Designing a helical minibinder for a DUF2634 domain-containing protein

A site built largely from loops poses a mixed chemical problem: a binder has to cover greasy side chains while accommodating the backbone groups and charges among them, which would otherwise face water. The target here, a DUF2634 domain-containing protein from Bacillota, offered such a surface to a 63-residue minibinder that met it with two helices. All structures and binding effects below are a computational model's best guesses, not measurements.

Target sequence: MADIFGVDIAQTDVQDWGTTSQGDLALVAGVDNLHQALERRWATPYGALFYAPDYGNTIFDMLSEPITPDWIERAIVAARSCILADPRVADVQVTVTPFPEKRIVHFLNKWVAVDGSSGQFTGQVTVGV

Starting binder: QFYFEGSAKEASESFRDQLQDLIDNSKEAYEKSSSPEEKERLLEEHEYNAIELFRELLIYLAQ

Predicted starting complex, target first:
Amino acid sequence: MADIFGVDIAQTDVQDWGTTSQGDLALVAGVDNLHQALERRWATPYGALFYAPDYGNTIFDMLSEPITPDWIERAIVAARSCILADPRVADVQVTVTPFPEKRIVHFLNKWVAVDGSSGQFTGQVTVGV
Amino acid sequence: QFYFEGSAKEASESFRDQLQDLIDNSKEAYEKSSSPEEKERLLEEHEYNAIELFRELLIYLAQ
């Protein structure tokens, strides 16, 4: 049975398994696969993939709105919803930090996988007027 | 390759139009391909291009 970070498309996934430091490398490779998958999902506009219409992040539908407390709350929900949609993710904590004078909003996404491993990644968007 | 102009609202609307064009072109290429390997490549290429289009929107809005 494959691990919880197992193959998304089975036959093509595990090319790098066990290349140098056996057990430790394999563990890192598994977490890195999920990490990369979550970053890609976060950076993909919701509905952009015709073969997966519920994949992606809804934040890009908000980029022409002003940065308000309500906007921040909705941004947190958007990032959480996006990342939690991966069944390998058990929880995610999103910190949204606005820089209104630069029209930039930073996201810090701290995720926990179902096996208890964890990771994080950052992203940012620009909000227009 | 990708082009934006106007207000943030106009650029966001143009983004959706350009994304739909990308989707239509990618679907056509996907449906015309008879090779499973080429189909997989086309999906990966589409995902890359969709992310690039979004990145270009962010660059435009940063001006």

In the starting model, both helices lay against the target loop running from Thr44 to Tyr51, and the end of the second helix reached the target's strands at Arg103 and Val125. Each step made one edit to the best design so far, and only improvements were carried forward.

The binder was first changed by Glu47Ile, and predicted binding was impaired. On the second helix, Glu47 had formed a salt bridge with target Arg40 and rested against target Leu49. Isoleucine kept only the leucine contact, and the backbone hydrogen bond between binder Leu43 and target Tyr51 also disappeared. The charge pairing probably mattered more than added hydrocarbon.

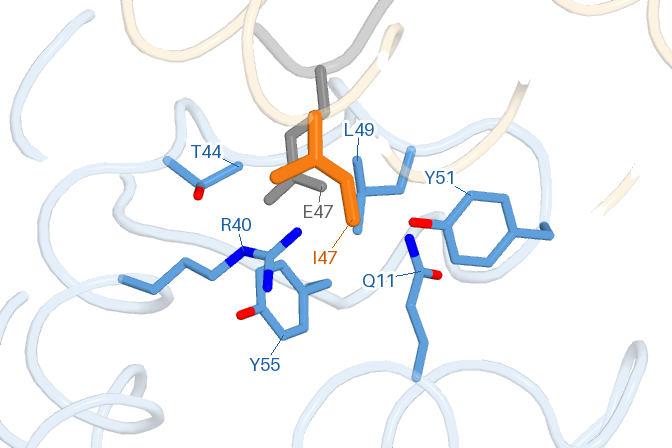
Glu47Ile near target Arg40, Leu49 and Tyr51, with the old side chain gray, the new one orange and target residues blue. These views use one predicted model apiece and draw its polar contacts as dashes; the text follows the consensus of the predictions, so the two can differ.

Next came the binder carrying His46Phe, which fell far short of the best design so far in modelled binding. His46, on the second helix, had hydrogen-bonded to the backbone of target Ala48 while touching Leu49 and Phe50. Phenylalanine is bulkier and has no polar side-chain atoms, and either feature could have been responsible. The variant could not be placed reliably on the target.

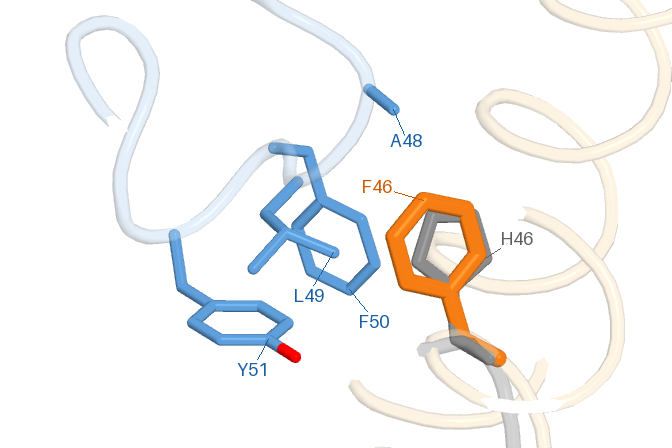
His46Phe laid onto the earlier pose, beside target Ala48, Leu49 and Phe50.

My read on Leu19Arg: probably a large loss in affinity. Leu19, on the first helix, had sat against target Ala48, and with arginine there the model found no dependable binding arrangement. A long, charged side chain presumably could not make up for the water it would shed against this nonpolar patch.

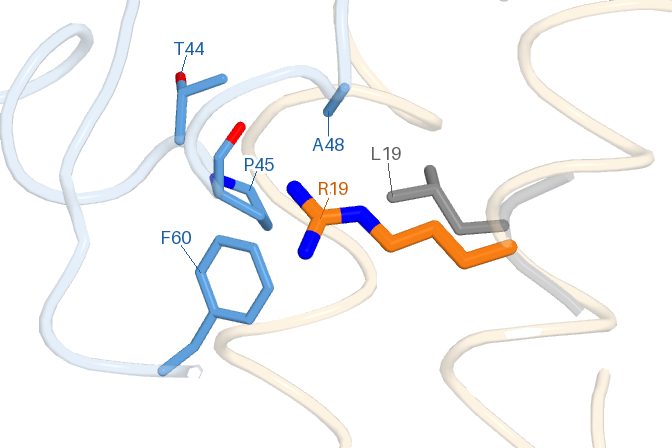
Leu19Arg superimposed on the earlier pose, with target Pro45, Ala48 and Phe60.

The Ala50Met variant was built from the best design so far and was predicted to be the weaker binder. Ala50, on the second helix, had only grazed target Pro45 and Ala48, whereas methionine pressed against both and reached Thr44 and Leu49. Some contacts appeared elsewhere too, but binder Ile23 left target Phe50 and binder Leu43 lost its hydrogen bond to target Tyr51. The extra bulk may have wedged the loop away.

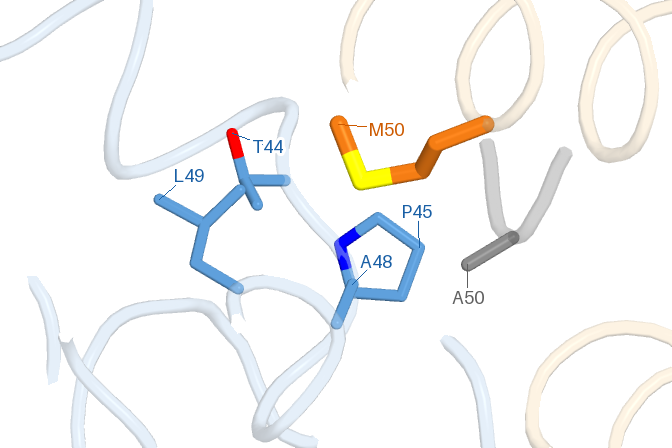
Ala50Met among target Thr44, Pro45, Ala48 and Leu49.

Leu58Pro in the binder: likely a much poorer binder than the best design so far. Leu58 had leaned on target Val125, but proline merely brushed target Leu63 and Thr126. The binder shifted, and its Leu61 lost both its contact with target Thr126 and its backbone hydrogen bond to target Arg103. Proline lacks the amide hydrogen a helix uses, so it probably distorted the second helix as well as removing packing.

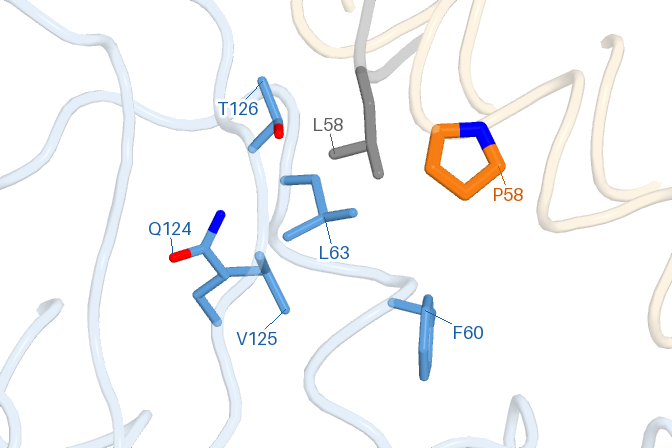
Leu58Pro with target Leu63, Val125 and Thr126.

Following Phe15Glu, the complex was predicted to be far less stable. Phe15, on the first helix, had lain against target Pro45, a common pairing because an aromatic face suits proline's ring hydrogens. Glutamate replaced that face with a charge that prefers water, which may explain why no trustworthy pose emerged.

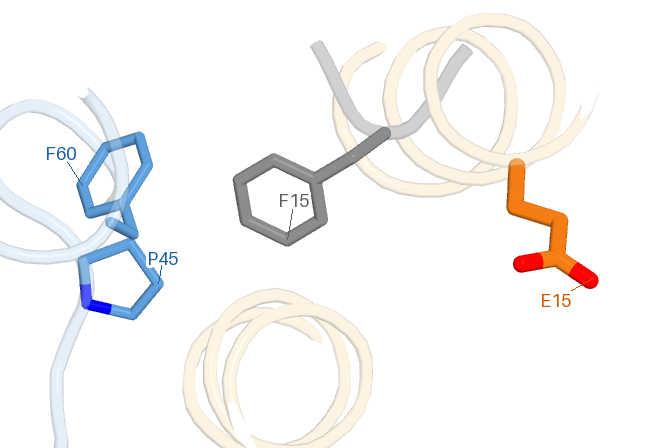
Phe15Glu laid onto the earlier pose, next to target Pro45 and Phe60.

The binder was then changed by Phe15Tyr, and what followed was a severe impairment of predicted binding. Tyrosine preserved the ring that had met target Pro45, yet the model again failed to settle on a placement. The position apparently had no room or no partner for even an added hydroxyl.

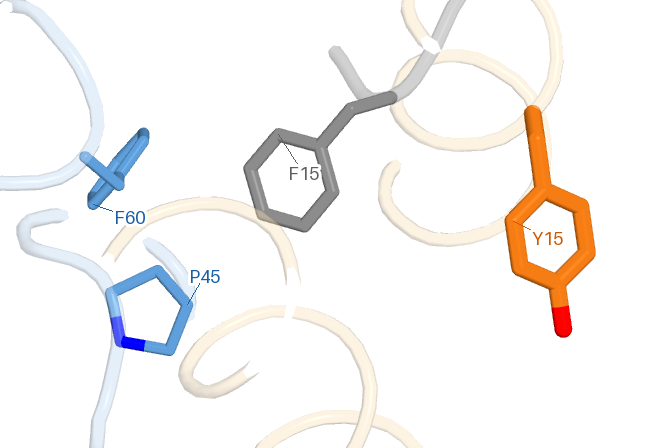
Phe15Tyr overlaid on the earlier pose, with target Pro45 and Phe60.

The binder carrying Ile23Met roughly matched the best design so far in computed binding. From the first helix, methionine touched target Ala48 and Phe50 just as isoleucine had, suggesting that the exact shape of this nonpolar side chain mattered little. With no clear gain, Ile23 stayed.

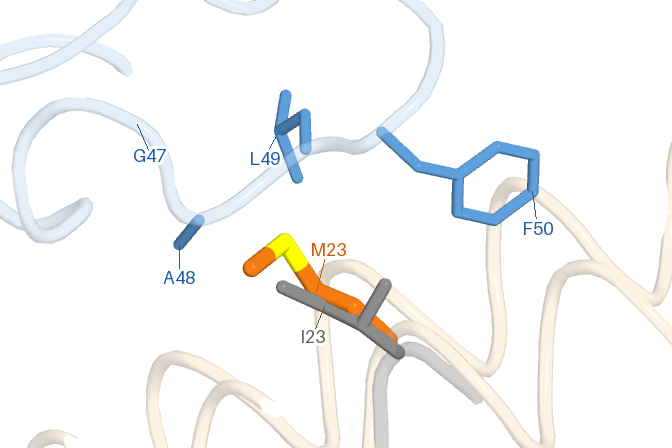
Ile23Met beside target Ala48, Leu49 and Phe50.

My read on Ile23Glu: probably a loss in affinity. Glutamate still reached target Phe50 but gave up Ala48. Taken with the methionine result, this suggested that the position tolerated a change of shape more readily than a charge.

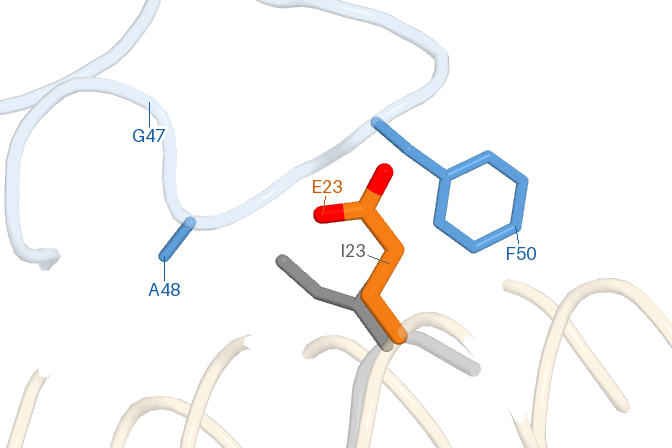
Ile23Glu near target Gly47, Ala48 and Phe50.

The Ala8Leu variant, built next, was the weaker binder in the prediction. Early in the first helix, Ala8 had nestled against target Ser64, Gly128 and Val129. Leucine retained Ser64 and Gly128, but the binder moved, bringing its Ile51 onto target Arg40 and taking its Leu61 off target Leu63. The larger side chain probably did not fit the original seating.

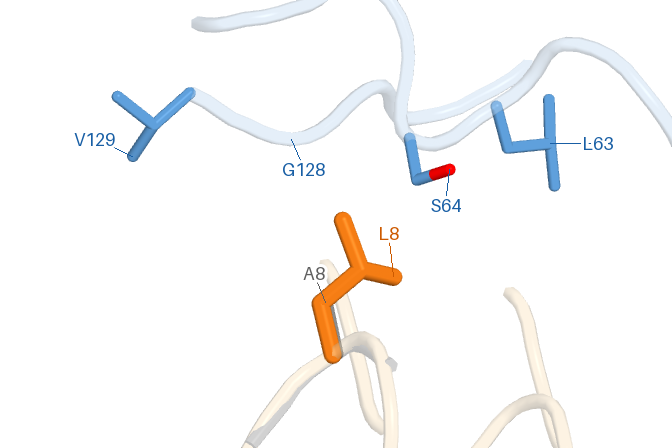
Ala8Leu near target Ser64, Gly128 and Val129, with the old binder laid onto the new pose.

Ser7Asp in the binder: likely a better binder than the best design so far. Neither residue at this loop position made a lasting contact with the target, and the only contact change was binder Ala8 leaving target Val129, so the contacts did not explain the gain. Aspartate just before a helix can cap its exposed amide groups, which is one possible reason. Asp7 was carried forward.

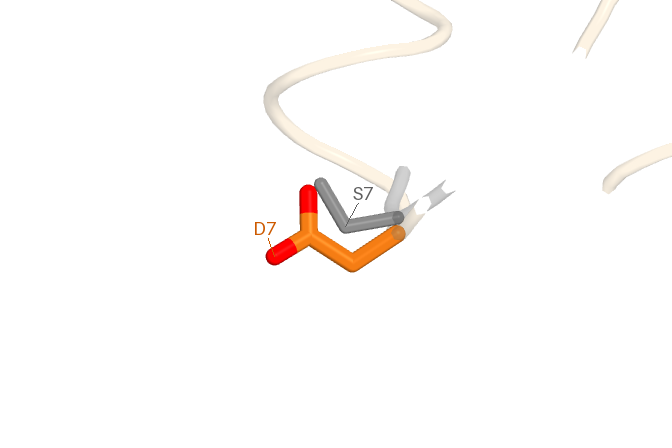
Ser7Asp, with no target residue close enough to be drawn.

Following Phe54Lys, the modelled complex was much less stable. Phe54 had extended from the second helix onto target Pro45 and Phe60, and the lysine variant had no credible docked position. A flexible chain ending in a charge was presumably a poor substitute for a broad ring against these nonpolar residues.

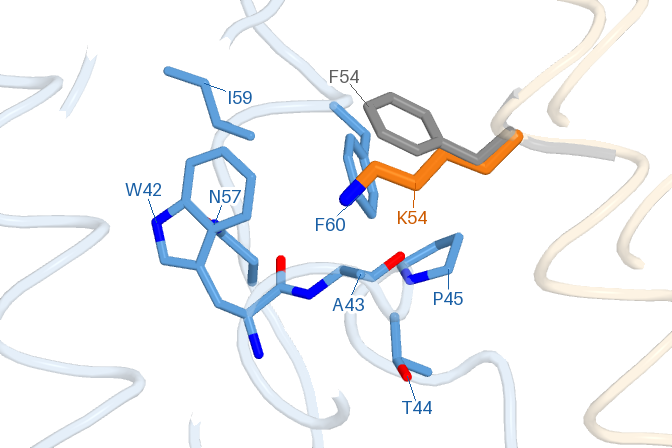
Phe54Lys laid onto the earlier pose, among target Thr44, Pro45, Ile59 and Phe60.

The binder was changed by His46Tyr, and predicted binding was greatly impaired. Tyrosine still hydrogen-bonded to the backbone of target Ala48, but it lost Leu49 and the binder sat differently. Binder Arg16 and Glu47 gained hydrogen bonds, while binder Phe15 left target Phe60, binder Ile23 left target Ala48, and binder Leu43 lost its bond to target Tyr51. Since phenylalanine had also fared badly, ring size looked like the shared problem.

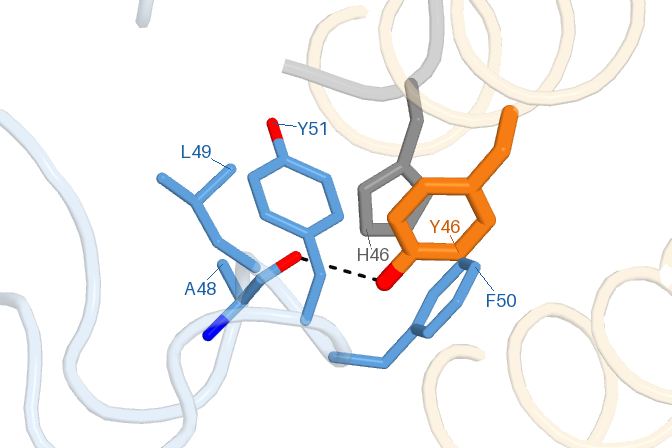
His46Tyr with target Ala48, Leu49, Phe50 and Tyr51.

The Ala8Ile variant was built from the best design so far and was computed to bind more weakly. Isoleucine added target Leu63 and Val127 to alanine's contacts with Ser64 and Gly128, but binder Leu61 came off target Leu63, as it had with leucine at position 8. Both results suggested that bulk here came at the expense of packing nearby.

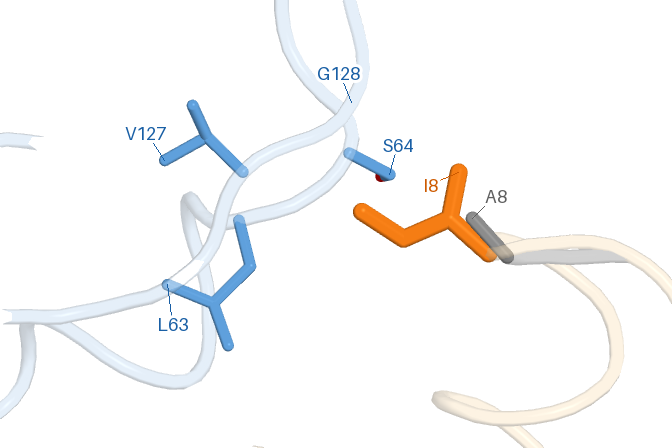
Ala8Ile near target Leu63, Ser64, Val127 and Gly128, with the old binder laid onto the new pose.

My read on Ser12Phe: probably a drop in affinity. Ser12, on the first helix, had scarcely reached target Ser64. The new ring met target Phe60 and Asp61, and binder Phe54 gained target Leu63, but binder Ala8 lost target Ser64. The ring may have propped up the start of the helix, or shielded the target's aspartate from water.

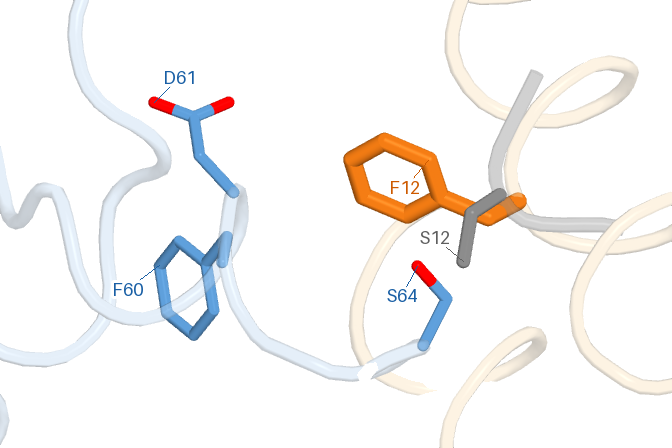
Ser12Phe beside target Phe60, Asp61 and Ser64.

The Leu61Ala variant was, by prediction, a far weaker binder. Near the end of the second helix, Leu61 had fitted against target Leu63, Thr126 and Gly128. Alanine kept the backbone hydrogen bond to target Arg103 and touched Thr126 and Val129, but no longer reached Leu63 or Gly128. Much of leucine's value therefore seemed to lie in its nonpolar bulk.

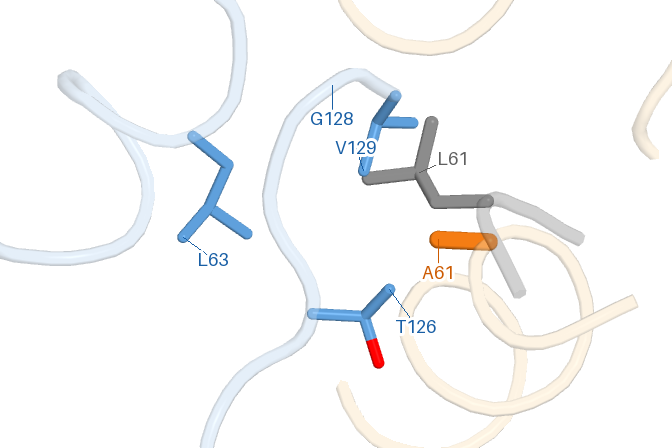
Leu61Ala among target Leu63, Thr126, Gly128 and Val129.

Ala50Val in the binder: likely a poorer binder than the best design so far. Valine made firmer contact with target Pro45 and Ala48, and binder Arg16 and Glu47 gained hydrogen bonds. However, binder Phe15 parted from target Phe60, and Glu47 no longer lay against target Arg40. As with methionine, filling this small space appeared to disturb the surrounding fit.

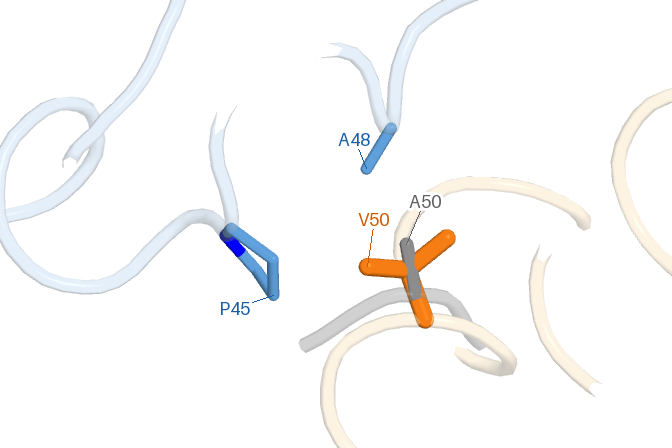
Ala50Val next to target Pro45 and Ala48.

Following Ala62Glu, the complex was predicted to be about equally stable. Both residues touched target Thr126 from the end of the second helix, where a charge could plausibly stay in water. The pose moved, and binder Arg16 gained a hydrogen bond to the backbone of target Tyr46, while binder Phe15, Ile23 and Glu47 lost some packing. These changes may have cancelled out, and Ala62 stayed.

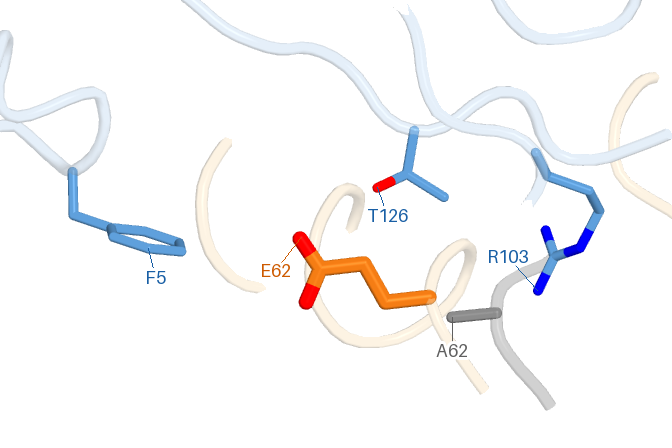
Ala62Glu with target Phe5, Arg103 and Thr126.

The binder was changed by His46Asn, and predicted binding was enhanced. Asparagine preserved the hydrogen bond to the backbone of target Ala48 and added another to that of Phe50. It also touched target Tyr51 alongside Leu49 and Phe50, and binder Phe54 picked up target Phe5. A compact amide can both donate and accept hydrogen bonds, and it probably matched the loop's backbone better than any of the rings. Asn46 was kept.

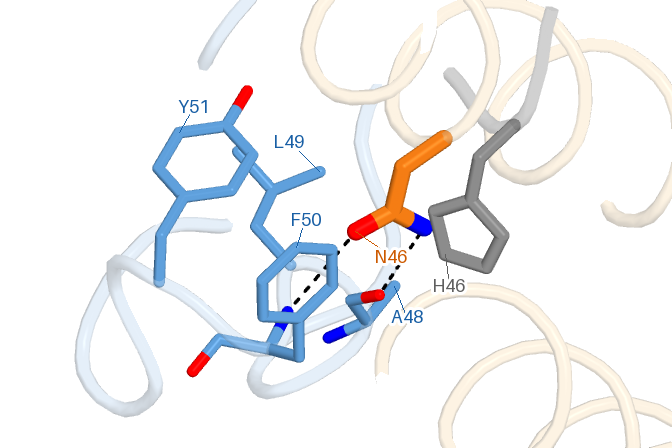
His46Asn beside target Ala48, Leu49, Phe50 and Tyr51.

The best design overall thus carried Ser7Asp/His46Asn. It was predicted to bind far better than the starting design, and its interface was modelled with confidence.

Final binder: QFYFEGDAKEASESFRDQLQDLIDNSKEAYEKSSSPEEKERLLEENEYNAIELFRELLIYLAQ

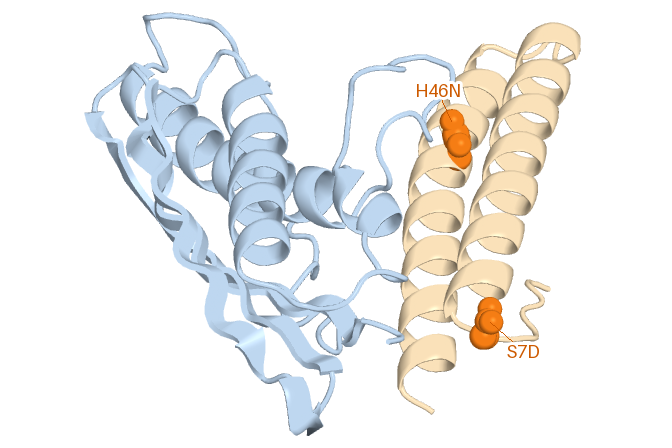
The whole final complex, with the target pale blue, the binder pale orange and the side chains that differ from the start as orange spheres.

Against this target, the predictions favored a nonpolar core, with binder Phe15, Leu19 and Phe54 gathered on target Pro45 and Phe60. The charges tried there were very costly, as was a mere hydroxyl at position 15. They also favored leucines at binder positions 58 and 61, covering target Val125, Thr126 and Leu63, and strongly disfavored proline at the former and alanine at the latter. Binder position 23 accepted isoleucine or methionine but did worse with glutamate.

Around that core, the predictions favored well-placed polar groups on the binder: a small amide at 46 for the target loop's backbone, glutamate at 47 for target Arg40, and aspartate at 7, which helped without a steady target contact. The other things to avoid were large aromatic rings at 46 and extra bulk at 8, 12 and 50, where bigger side chains could touch more of the target yet lowered predicted binding.